# Editing an antibody against FrhD, side chain by side chain

The target was FrhD, the delta subunit of coenzyme F420 hydrogenase from the archaeon Methanocaldococcus jannaschii. The site was made up largely of loops, with stretches of helix and strand, and it mixed acidic residues with hydrophobic ones.

Target sequence: MNETMKAEIESQDDELFDLTPSYLKKEIMVLACGNILFADDGFSVHVIEKLNKILTDKEKQKIALVDAGAGAPQQVLTLIDENSKTKKIIVVDVIDWGIKPGEIKIIEKDELPNPKYHRLDSHDWPLAPLLREVAEKYNIEVKVVGCQAKYISEPDVYIGLSEEVEKAVDKAVEIILRELRGD

Starting antibody Fv: VH: QVQLVQSGAEVKKPGASVKVSCKASGYTFTSYYMNWVRQAPGQGLEWMGDINPRSGGTNYDEKFQGRVTMTRDTSISTAYMELSRLRSDDTAVYYCARGYYRFWGGYMDVWGQGTTVTVSS VL: DIQMTQSPSFLSASVGDRVTITCRASQGISSYLAWYQQKPEKAPKRLIYAASRLQSGVPSRFSGSGSGTEFTLTISSLQPEDFATYYCQQYNSYPYTFGQGTKLEIK

A model of the two together, with the target as the first chain:
């Protein structure tokens, strides 16, 4: 009785002093970018909602599903440091790649802009070079799952995906599950 | 219909400052970087810097560091560029141009109509 | 800073000609290159991004190629509305930089 209570108290104390966000305590991060209020810009939210239903509780101990919205993905990345458990980042977003709407482009770490050529004092880096810098600094694997949007409704609110992008949600989920499960 | 509408032409004396506005419509202002690019008469395009409208963070070309200030007012979807201690070689057309859709940096898909700034005694 | 050098600076051509404009980066920029068309008294218009991706609404006679340090814009059959100044621009790293431009004139 006493030793069990003592162990539980010590576990709570360790968690209380550890201010690291819970998503940085997991080895894999799935980072969703975009705003569900603006039609196809909600693509990534639909992807992580499906992943949340498919992943087991055991898998979720190793995999963080992070909804960063349209404005916060840089802030999520800047909190990564040498003490973080992150070993892989999968970014999910819509893209403007000039391909057919609903087509998926996979982008690897070495296809991202190279941060070595950034020579300015920057108050806020774009997401792509920041992602590469963080990944190279901490030896993190990177994969970007991008879907060509058909329609982004901003500034008008429209909840719902175009038919082409909605079909791409299942394709993106399948790609991400294979990556997460090692098929 | 994404649109960037800039303030009107300015005539300034050396040593003065100019503040150019760029009002955005047709998209979520805080989701895209705003770039400022200038073009002297008969010359090429010169990138001055950009601003992230969500955070207000800026990146300036070092040629303008200390003379340029880029700001924004998110309540009216408007970006501003102020250039101080004007010289005659600052005479140019100044453009605002919308950057990447949050993930990709740097290419400029929509441009304002330009603002002519003339610096002369 | 990454310097962008265009060649040629001036080009005189006839309607129907195939024209080629090159752009060289002083350092590797992968495929982070855009091409712009600018007509007199107008703002630039993006033609190409990611070195080879055609902007929606741009005629298919325009094409881009290259990666690393060498890039090419090609107009396969020149039309009267294509005479303009063309700029390449790298967006691999800050500061973003433009080539000096290529003025395309009708013979």
């Amino acid at each position: 009785m006493n030793e069990t209570m003592k162990a539980e108290i010590e576990s709570q104390d360790d968690e209380l002093f550890d201010l690291t966000p819970s998503y940085l305590k997991k080895e894999i991060m799935v980072l969703a970018c975009g705003n569900i209020l603006f039609a196809d810009d909600g693509f990534s939210v639909h992807v992580i909602e499906k992943l949340n239903k498919i992943l087991t509780d055991k898998e979720k101990q190793k995999i963080a599903l992070v909804d960063a919205g349209a404005g916060a993905p840089q802030q999520v990345l800047t909190l990564i440091d040498e003490n973080s458990k992150t070993k892989k980042i999968i970014v999910v977003d819509v893209i403007d790649w000039g391909i057919k709407p609903g087509e998926i482009k996979i982008i690897e770490k070495d296809e991202l802009p190279n941060p070595k050529y950034h020579r300015l004092d920057s108050h806020d880096w774009p997401l792509a070079p920041l992602l590469r810098e963080v990944a190279e600094k901490y030896n993190i694997e990177v994969k970007v799952v991008g879907c060509q949007a058909k329609y982004i409704s901003e500034p008008d609110v429209y909840i719902g995906l175009s038919e082409e992008v909605e079909k791409a949600v299942d394709k993106a989920v399948e790609i991400i599950l294979r990556e997460l499960r090692g098929d | 219909q994404v649109q960037l509408v800039q303030s009107g032409a300015e005539v300034k004396k050396p040593g003065a400052s100019v503040k150019v506005s760029c009002k955005a419509s047709g998209y979520t202002f805080t989701s895209y970087y705003m770039n400022w690019v200038r073009q002297a008469p008969g010359q090429g395009l010169e990138w001055m810097g950009d601003i992230n409208p969500r955070s207000g963070g800026t990146n300036y070309d070092e040629k303008f560091q200390g003379r340029v200030t880029m700001t924004r007012d998110t309540s009216i979807s408007t970006a501003y560029m102020e250039l101080s201690r004007l010289r005659s070689d600052d005479t140019a057309v100044y453009y605002c141009a919308r950057g990447y859709y949050r993930f990709w940096g740097g290419y400029m898909d929509v441009w304002g109509q330009g603002t002519t700034v003339t610096v002369s005694s | 800073d990454i310097q962008m050098t265009q060649s040629p600076s001036f080009l005189s051509a006839s309607v129907g000609d195939r024209v080629t404009i090159t752009c060289r980066a002083s350092q590797g920029i992968s495929s982070y290159l855009a091409w712009y068309q600018q007509k007199p008294e107008k703002a630039p218009k993006r033609l190409i991004y990611a070195a080879s991706r055609l902007q929606s609404g741009v005629p298919s006679r325009f094409s881009g190629s290259g990666s690393g340090t060498e890039f090419t814009l090609t107009i396969s059959s020149l039309q009267p509305e294509d005479f303009a100044t063309y700029y390449c621009q790298q967006y691999n790293s800050y500061p973003y930089t433009f080539g000096q431009g290529t003025k395309l004139e009708i013979k």

Every structure and binding outcome described here was predicted by a computational model, and none was measured. Antibody residues carry H: for the heavy chain or L: for the light chain, and residues without a prefix belong to the target. Numbering is sequential along each chain and follows no antibody scheme. Each mutant was made from, and compared with, the parent sequence, meaning the best design up to that point.

## CDR-H3 and its surroundings

Mutant 1 changed H:threonine 58 to histidine, H:arginine 102 to asparagine and H:phenylalanine 103 to arginine. H:Thr58, in CDR-H2, had only grazed Ser122. In CDR-H3, H:Arg102 had formed salt bridges with Asp41 and Asp93 and rested against Cys33 and Ala70. H:Phe103 had nestled among Leu112, Leu127, Ala128 and Val144, its backbone hydrogen bonded to that of Ala128.

The calculation strongly disfavored this mutant and gave no reliable pose from which to read contacts. Removing a positive charge from an acidic spot and pushing one into a hydrophobic pocket were both plausible causes, though neither was tested alone.

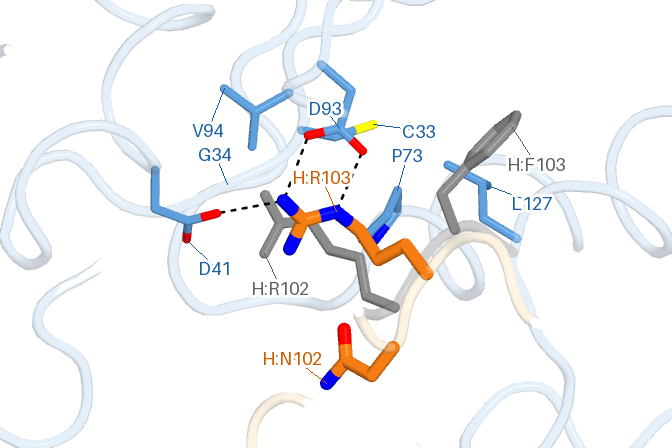
H:phenylalanine 103 to arginine and H:arginine 102 to asparagine are shown with old side chains in gray, new ones in orange, and target residues, including Asp41, Asp93 and Leu127, in blue. Dashes in these pictures mark polar contacts in a single prediction; a bond that most other predictions lack is treated as absent in the text.

Mutant 2 combined H:serine 31 to glycine, H:tyrosine 101 to isoleucine and H:glycine 105 to serine. H:Ser31, in CDR-H1, had brushed Glu154, H:Gly105 had brushed Pro126, and H:Tyr101 had lacked a lasting partner.

The calculation was about indifferent to the change. H:Gly31 left the target, H:Ile101 just reached Gln74 and Leu127, and H:Ser105 still skimmed Pro126. These positions seemed peripheral in this pose, although neighboring H:Phe103 lost its hydrogen bond to Ala128 and H:Trp104 its packing there.

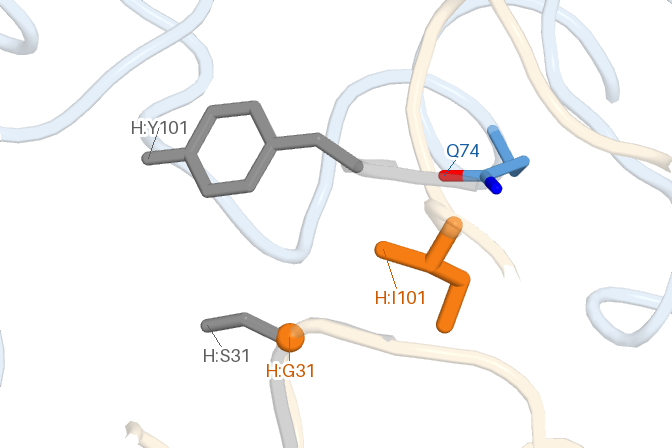
H:tyrosine 101 to isoleucine and H:serine 31 to glycine are shown with Gln74, the old binder overlaid on the new pose.

Mutant 3 paired H:serine 31 to glycine with H:glycine 105 to glutamate, again replacing residues in faint contact with Glu154 and Pro126.

It was neither favored nor disfavored. The new residues held no stable contact, which probably explained the tolerance. Elsewhere, L:Arg53 and L:Asn92 gained hydrogen bonds to the backbones of Trp97 and Asn114, without net benefit.

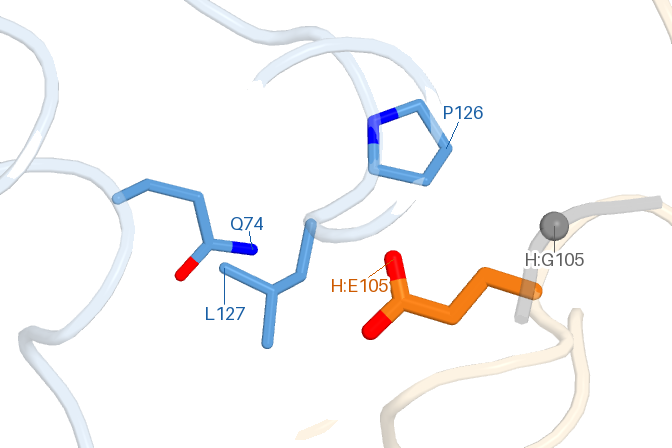
H:glycine 105 to glutamate is shown with Gln74, Pro126 and Leu127.

Mutant 4 carried H:serine 31 to glycine, H:phenylalanine 103 to isoleucine, H:glycine 105 to serine and L:arginine 53 to serine. H:Ser31 and H:Gly105 had made only their marginal contacts, while H:Phe103 had occupied the hydrophobic pocket. L:Arg53, in CDR-L2, had no regular partner in the parent sequence.

This combination was strongly favored by the calculation, and all four edits entered the parent sequence. H:Ile103 lay against Leu127 and Ala128, L:Ser53 hydrogen bonded to the Trp97 backbone, and H:Gly31 and H:Ser105 made no persistent contact. Since those last two edits had appeared in neutral mutants, a smaller pocket residue or the light-chain serine was the likelier source of the gain, but their effects could not be separated.

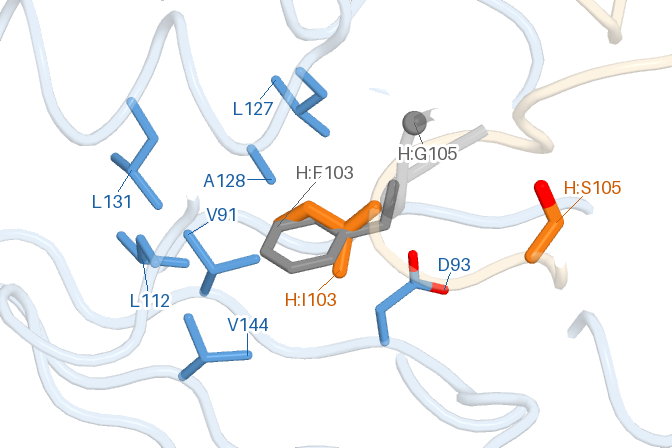
H:phenylalanine 103 to isoleucine and H:glycine 105 to serine are shown with Leu112, Leu127, Ala128 and Val144.

## Around Pro126 and Trp97

Mutant 5 made a single edit in CDR-H1, H:tyrosine 33 to leucine. The tyrosine had leaned on Pro126 and hydrogen bonded to Asp124 and to the backbone of Asp124 and Trp125.

The calculation disfavored it by a wide margin. H:Leu33 scarcely reached Pro126, and the pose shifted, trading contacts in both chains. Leucine has neither the ring nor the hydroxyl of tyrosine, and it was probably too small to hold this target loop.

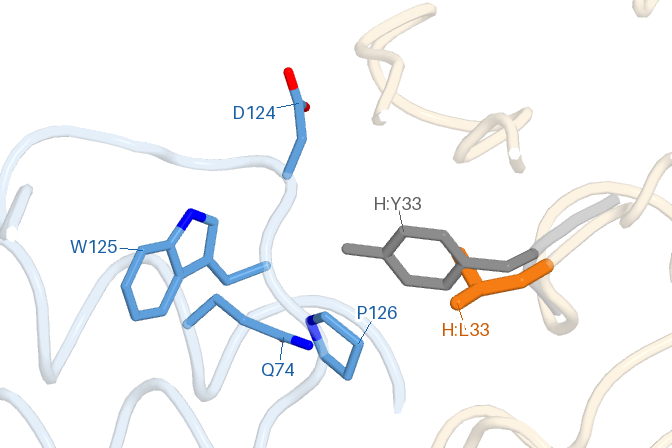
H:tyrosine 33 to leucine is shown with Gln74, Asp124, Trp125 and Pro126.

Mutant 6 changed H:tryptophan 104 to valine and L:tyrosine 94 to leucine. The tryptophan had spread across Ile95, Trp97, Ile107, Leu112 and Val144, while the CDR-L3 tyrosine had rested on Pro126.

The pair was heavily disfavored. H:Val104 retained only Trp97, and H:Arg102 lost its salt bridge with Asp93. L:Leu94 kept Pro126 and added His118, Leu120 and a backbone hydrogen bond with Arg119. The contacts suggested that valine could not cover the surface the indole had buried, although the light-chain edit may have contributed.

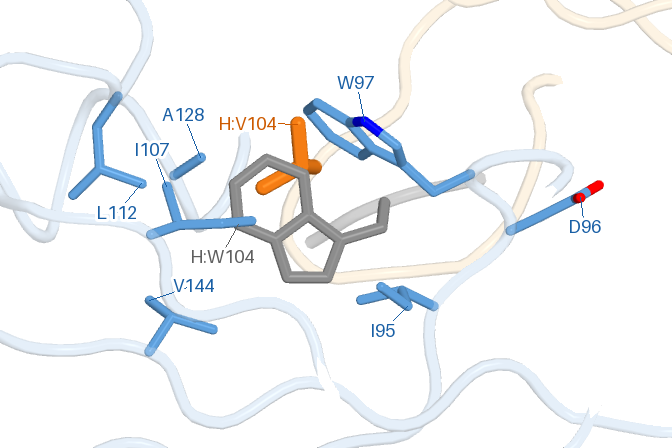
H:tryptophan 104 to valine is shown with Ile95, Trp97, Ile107, Leu112 and Val144.

Mutant 7 changed H:isoleucine 103 to leucine and L:tyrosine 91 to tryptophan. The isoleucine had touched Leu127 and Ala128, and the tyrosine, in CDR-L3, had made no consistent contact.

The calculation favored this mutant, which became the parent sequence. H:Leu103 kept its predecessor's partners, reached Asp93 and restored the backbone hydrogen bond with Ala128. The H:Arg102 backbone also bonded to that of Leu127, and L:Trp91 settled against Trp97. Moving the side-chain branch away from the backbone may have let CDR-H3 sit closer, while the larger light-chain ring may have closed a gap.

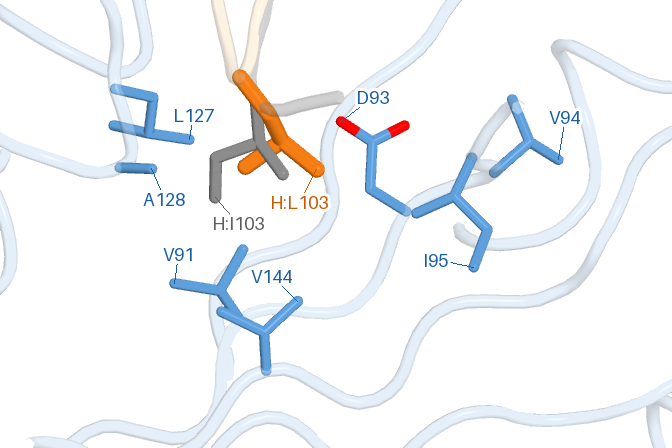
H:isoleucine 103 to leucine is shown with Asp93, Leu127, Ala128 and Val144.

Mutant 8 joined H:tyrosine 101 to threonine with the reversal of L:tryptophan 91 to tyrosine. H:Tyr101 had lightly touched Asp41, and L:Trp91 had lain against Trp97.

It was probably disfavored by the calculation, though some doubt remained. L:Tyr91 lost Trp97, H:Thr101 only skimmed Gln74 and Pro126, and H:Leu103 stopped packing against Ala128. This was consistent with a useful role for L:Trp91, without isolating it.

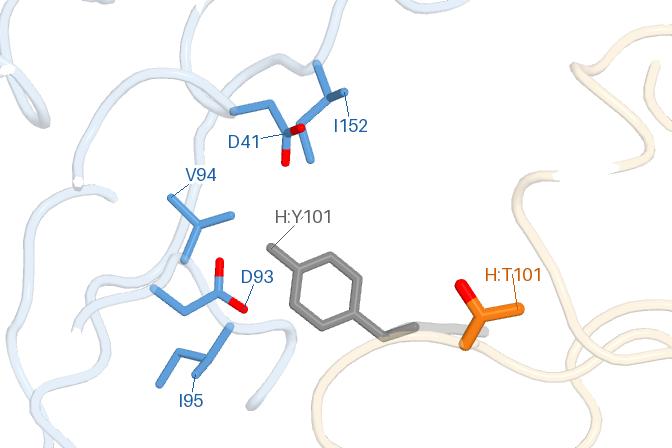
H:tyrosine 101 to threonine is shown with Asp41, Asp93, Val94, Ile95 and Ile152.

## CDR-H1 and the loops facing it

Mutant 9 combined H:glycine 31 to tyrosine, H:tyrosine 33 to tryptophan, H:methionine 108 to phenylalanine and H:valine 110 to tyrosine. Of the old residues, only H:Tyr33 had steadily engaged the target, along Asp124, Trp125 and Pro126.

The calculation showed no clear preference, so the parent sequence stood. H:Tyr31 hydrogen bonded to Asn35 and met Phe38 and Glu154. H:Trp33 covered Asp124 through Pro126 without the tyrosine's hydrogen bonds, suggesting that a broad ring could suffice there. The new CDR-H3 residues stayed off the target, and L:Trp91 lost Trp97, so gains and losses may have canceled.

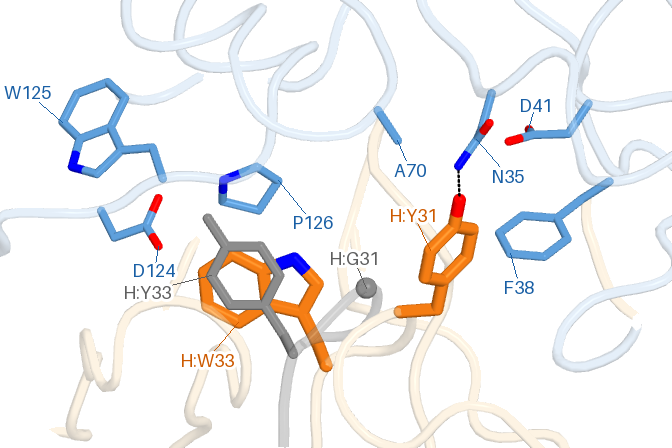
H:tyrosine 33 to tryptophan and H:glycine 31 to tyrosine are shown with Asn35, Phe38, Asp124, Trp125 and Pro126.

Mutant 10 changed only H:asparagine 35 to histidine, at a position with no sustained target contact.

It came out about level with the parent sequence and was not kept. Several contacts elsewhere were exchanged, but the histidine also stayed clear of the target, which likely explained the small effect.

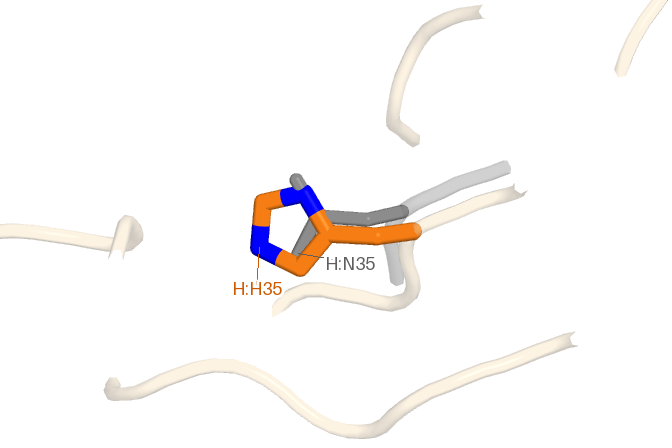
H:asparagine 35 to histidine is shown with no target residue near enough to draw.

Mutant 11 carried H:threonine 28 to isoleucine, H:glycine 31 to tyrosine and H:tyrosine 33 to tryptophan. H:Thr28 had touched Glu154 and hydrogen bonded to it through both backbone and side chain. H:Gly31 had been free of the target, and H:Tyr33 had held the Asp124 loop.

This set was favored by the calculation and became the parent sequence. H:Ile28 kept the backbone bond to Glu154 while extending its packing to Phe38 and Pro155. H:Tyr31 met Phe38 and Ala70, H:Trp33 covered Asp124 through Pro126, and H:Asn52 gained a hydrogen bond to Asp124. Burying more hydrophobic surface around Phe38 plausibly helped. The contrast with mutant 9 did not single out the isoleucine, because that mutant had also carried two CDR-H3 edits.

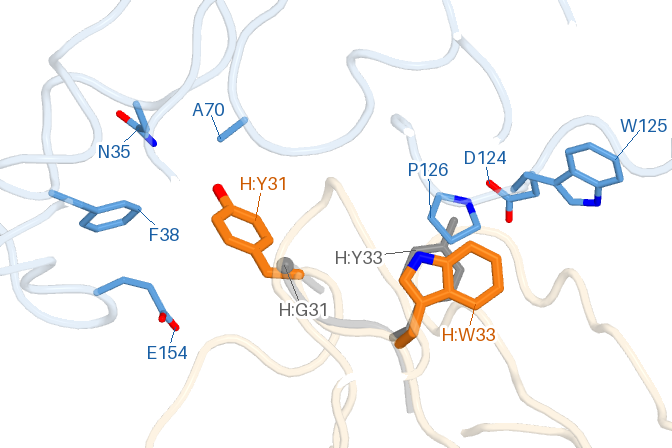
H:tyrosine 33 to tryptophan and H:glycine 31 to tyrosine are shown with Phe38, Ala70, Asp124, Trp125 and Pro126.

## CDR-H2 and the edges of the site

Mutant 12 changed H:isoleucine 28 to threonine, H:asparagine 35 to histidine and H:asparagine 52 to tyrosine. H:Ile28 had contacted Phe38, Glu154 and Pro155, H:Asn35 had no stable partner, and H:Asn52 had hydrogen bonded to Asp124.

The calculation slightly disfavored it. H:Thr28 held only Glu154, H:His35 remained unengaged, and H:Tyr52 gave up Asp124 for a glancing contact with Gln74. As the histidine alone had been neutral, the cost more likely came from the lost hydrophobic packing, the lost hydrogen bond, or both.

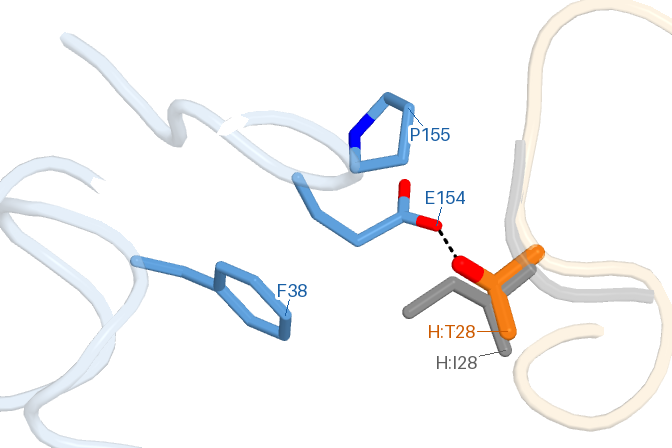
H:isoleucine 28 to threonine is shown with Phe38, Glu154 and Pro155.

Mutant 13 combined H:arginine 54 to threonine, L:serine 30 to tyrosine and L:serine 53 to histidine. H:Arg54 had rested on Gly71 and bonded to its backbone. L:Ser30, in CDR-L1, had grazed Glu111, and L:Ser53 had bonded to the Trp97 backbone.

The mutant was strongly disfavored, despite new contacts. L:Tyr30 engaged Asp110, Glu111 and Arg132, and L:His53 kept the bond to Trp97 and added packing. However, H:Thr54 lost Gly71, and CDR-H3 lost its backbone bonds with Leu127 and Ala128. Contacts gained at the edge may have come at the expense of the center.

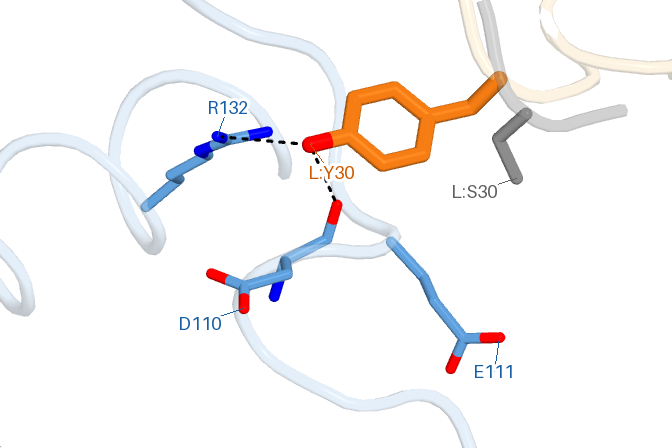
L:serine 30 to tyrosine is shown with Asp110, Glu111 and Arg132.

Mutant 14 changed H:asparagine 59 to tyrosine. The asparagine had made only slight contact with Arg119, Ser122 and Trp125.

The calculation disfavored this edit. H:Tyr59 pressed against His118 and H:Leu103 gained contacts, but H:Asn52 let go of Asp124 and H:Tyr100 lost its packing against Asp96. The bulkier ring may have disturbed how CDR-H2 met the target.

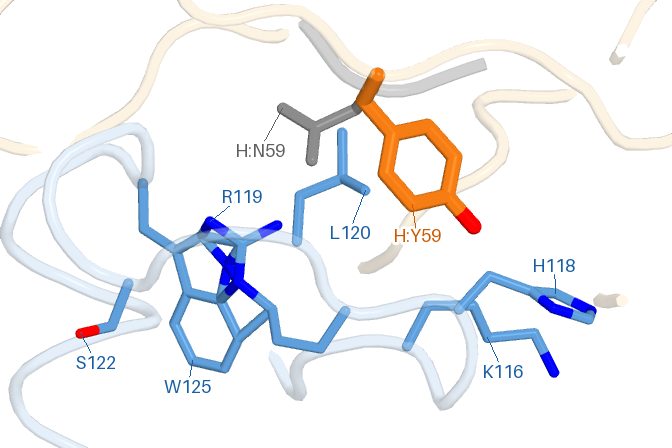
H:asparagine 59 to tyrosine is shown with His118, Arg119, Ser122 and Trp125.

## The whole interface

Mutant 11 was the best design overall, strongly favored over the start and modeled with a confident interface. It differed from the start by H:Ile28, H:Tyr31, H:Trp33, H:Leu103, H:Ser105, L:Ser53 and L:Trp91.

Final sequence: VH: QVQLVQSGAEVKKPGASVKVSCKASGYIFTYYWMNWVRQAPGQGLEWMGDINPRSGGTNYDEKFQGRVTMTRDTSISTAYMELSRLRSDDTAVYYCARGYYRLWSGYMDVWGQGTTVTVSS VL: DIQMTQSPSFLSASVGDRVTITCRASQGISSYLAWYQQKPEKAPKRLIYAASSLQSGVPSRFSGSGSGTEFTLTISSLQPEDFATYYCQQWNSYPYTFGQGTKLEIK

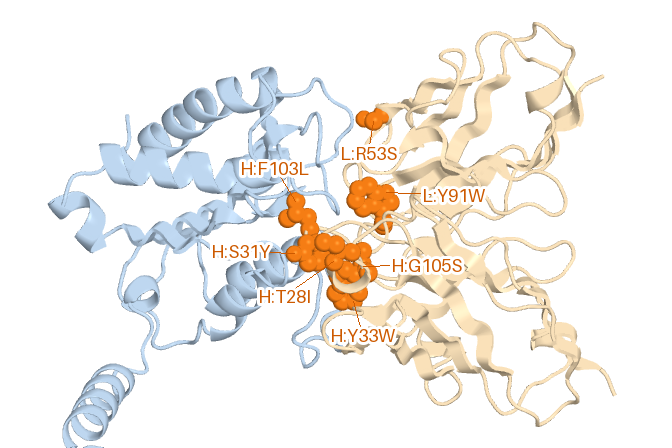
The final complex is shown with the target in pale blue, the binder in pale orange, and side chains that differ from the start as orange spheres.

Against this target, the predictions favored a CDR-H3 that offered a positive charge at H:102 for Asp41 and Asp93, an aliphatic side chain such as leucine at H:103 for Leu127 and Ala128, and a large aromatic at H:104 beside Ile95 and Trp97. They also favored an aromatic ring at H:33 over Pro126. On the less direct evidence of combined edits, they preferred hydrophobic surface at H:28 and H:31 near Phe38, hydrogen-bonding residues at H:52 and H:54, and serine at L:53 with tryptophan at L:91 around Trp97.

The predictions argued against small aliphatic replacements for the rings at H:33 and H:104, against shifting the charge from H:102 to H:103, and against tyrosine at H:59. Extra contacts at the rim were not rewarded in mutants that also lost the hydrogen bond from H:Asn52 to Asp124 or the backbone pairing of CDR-H3.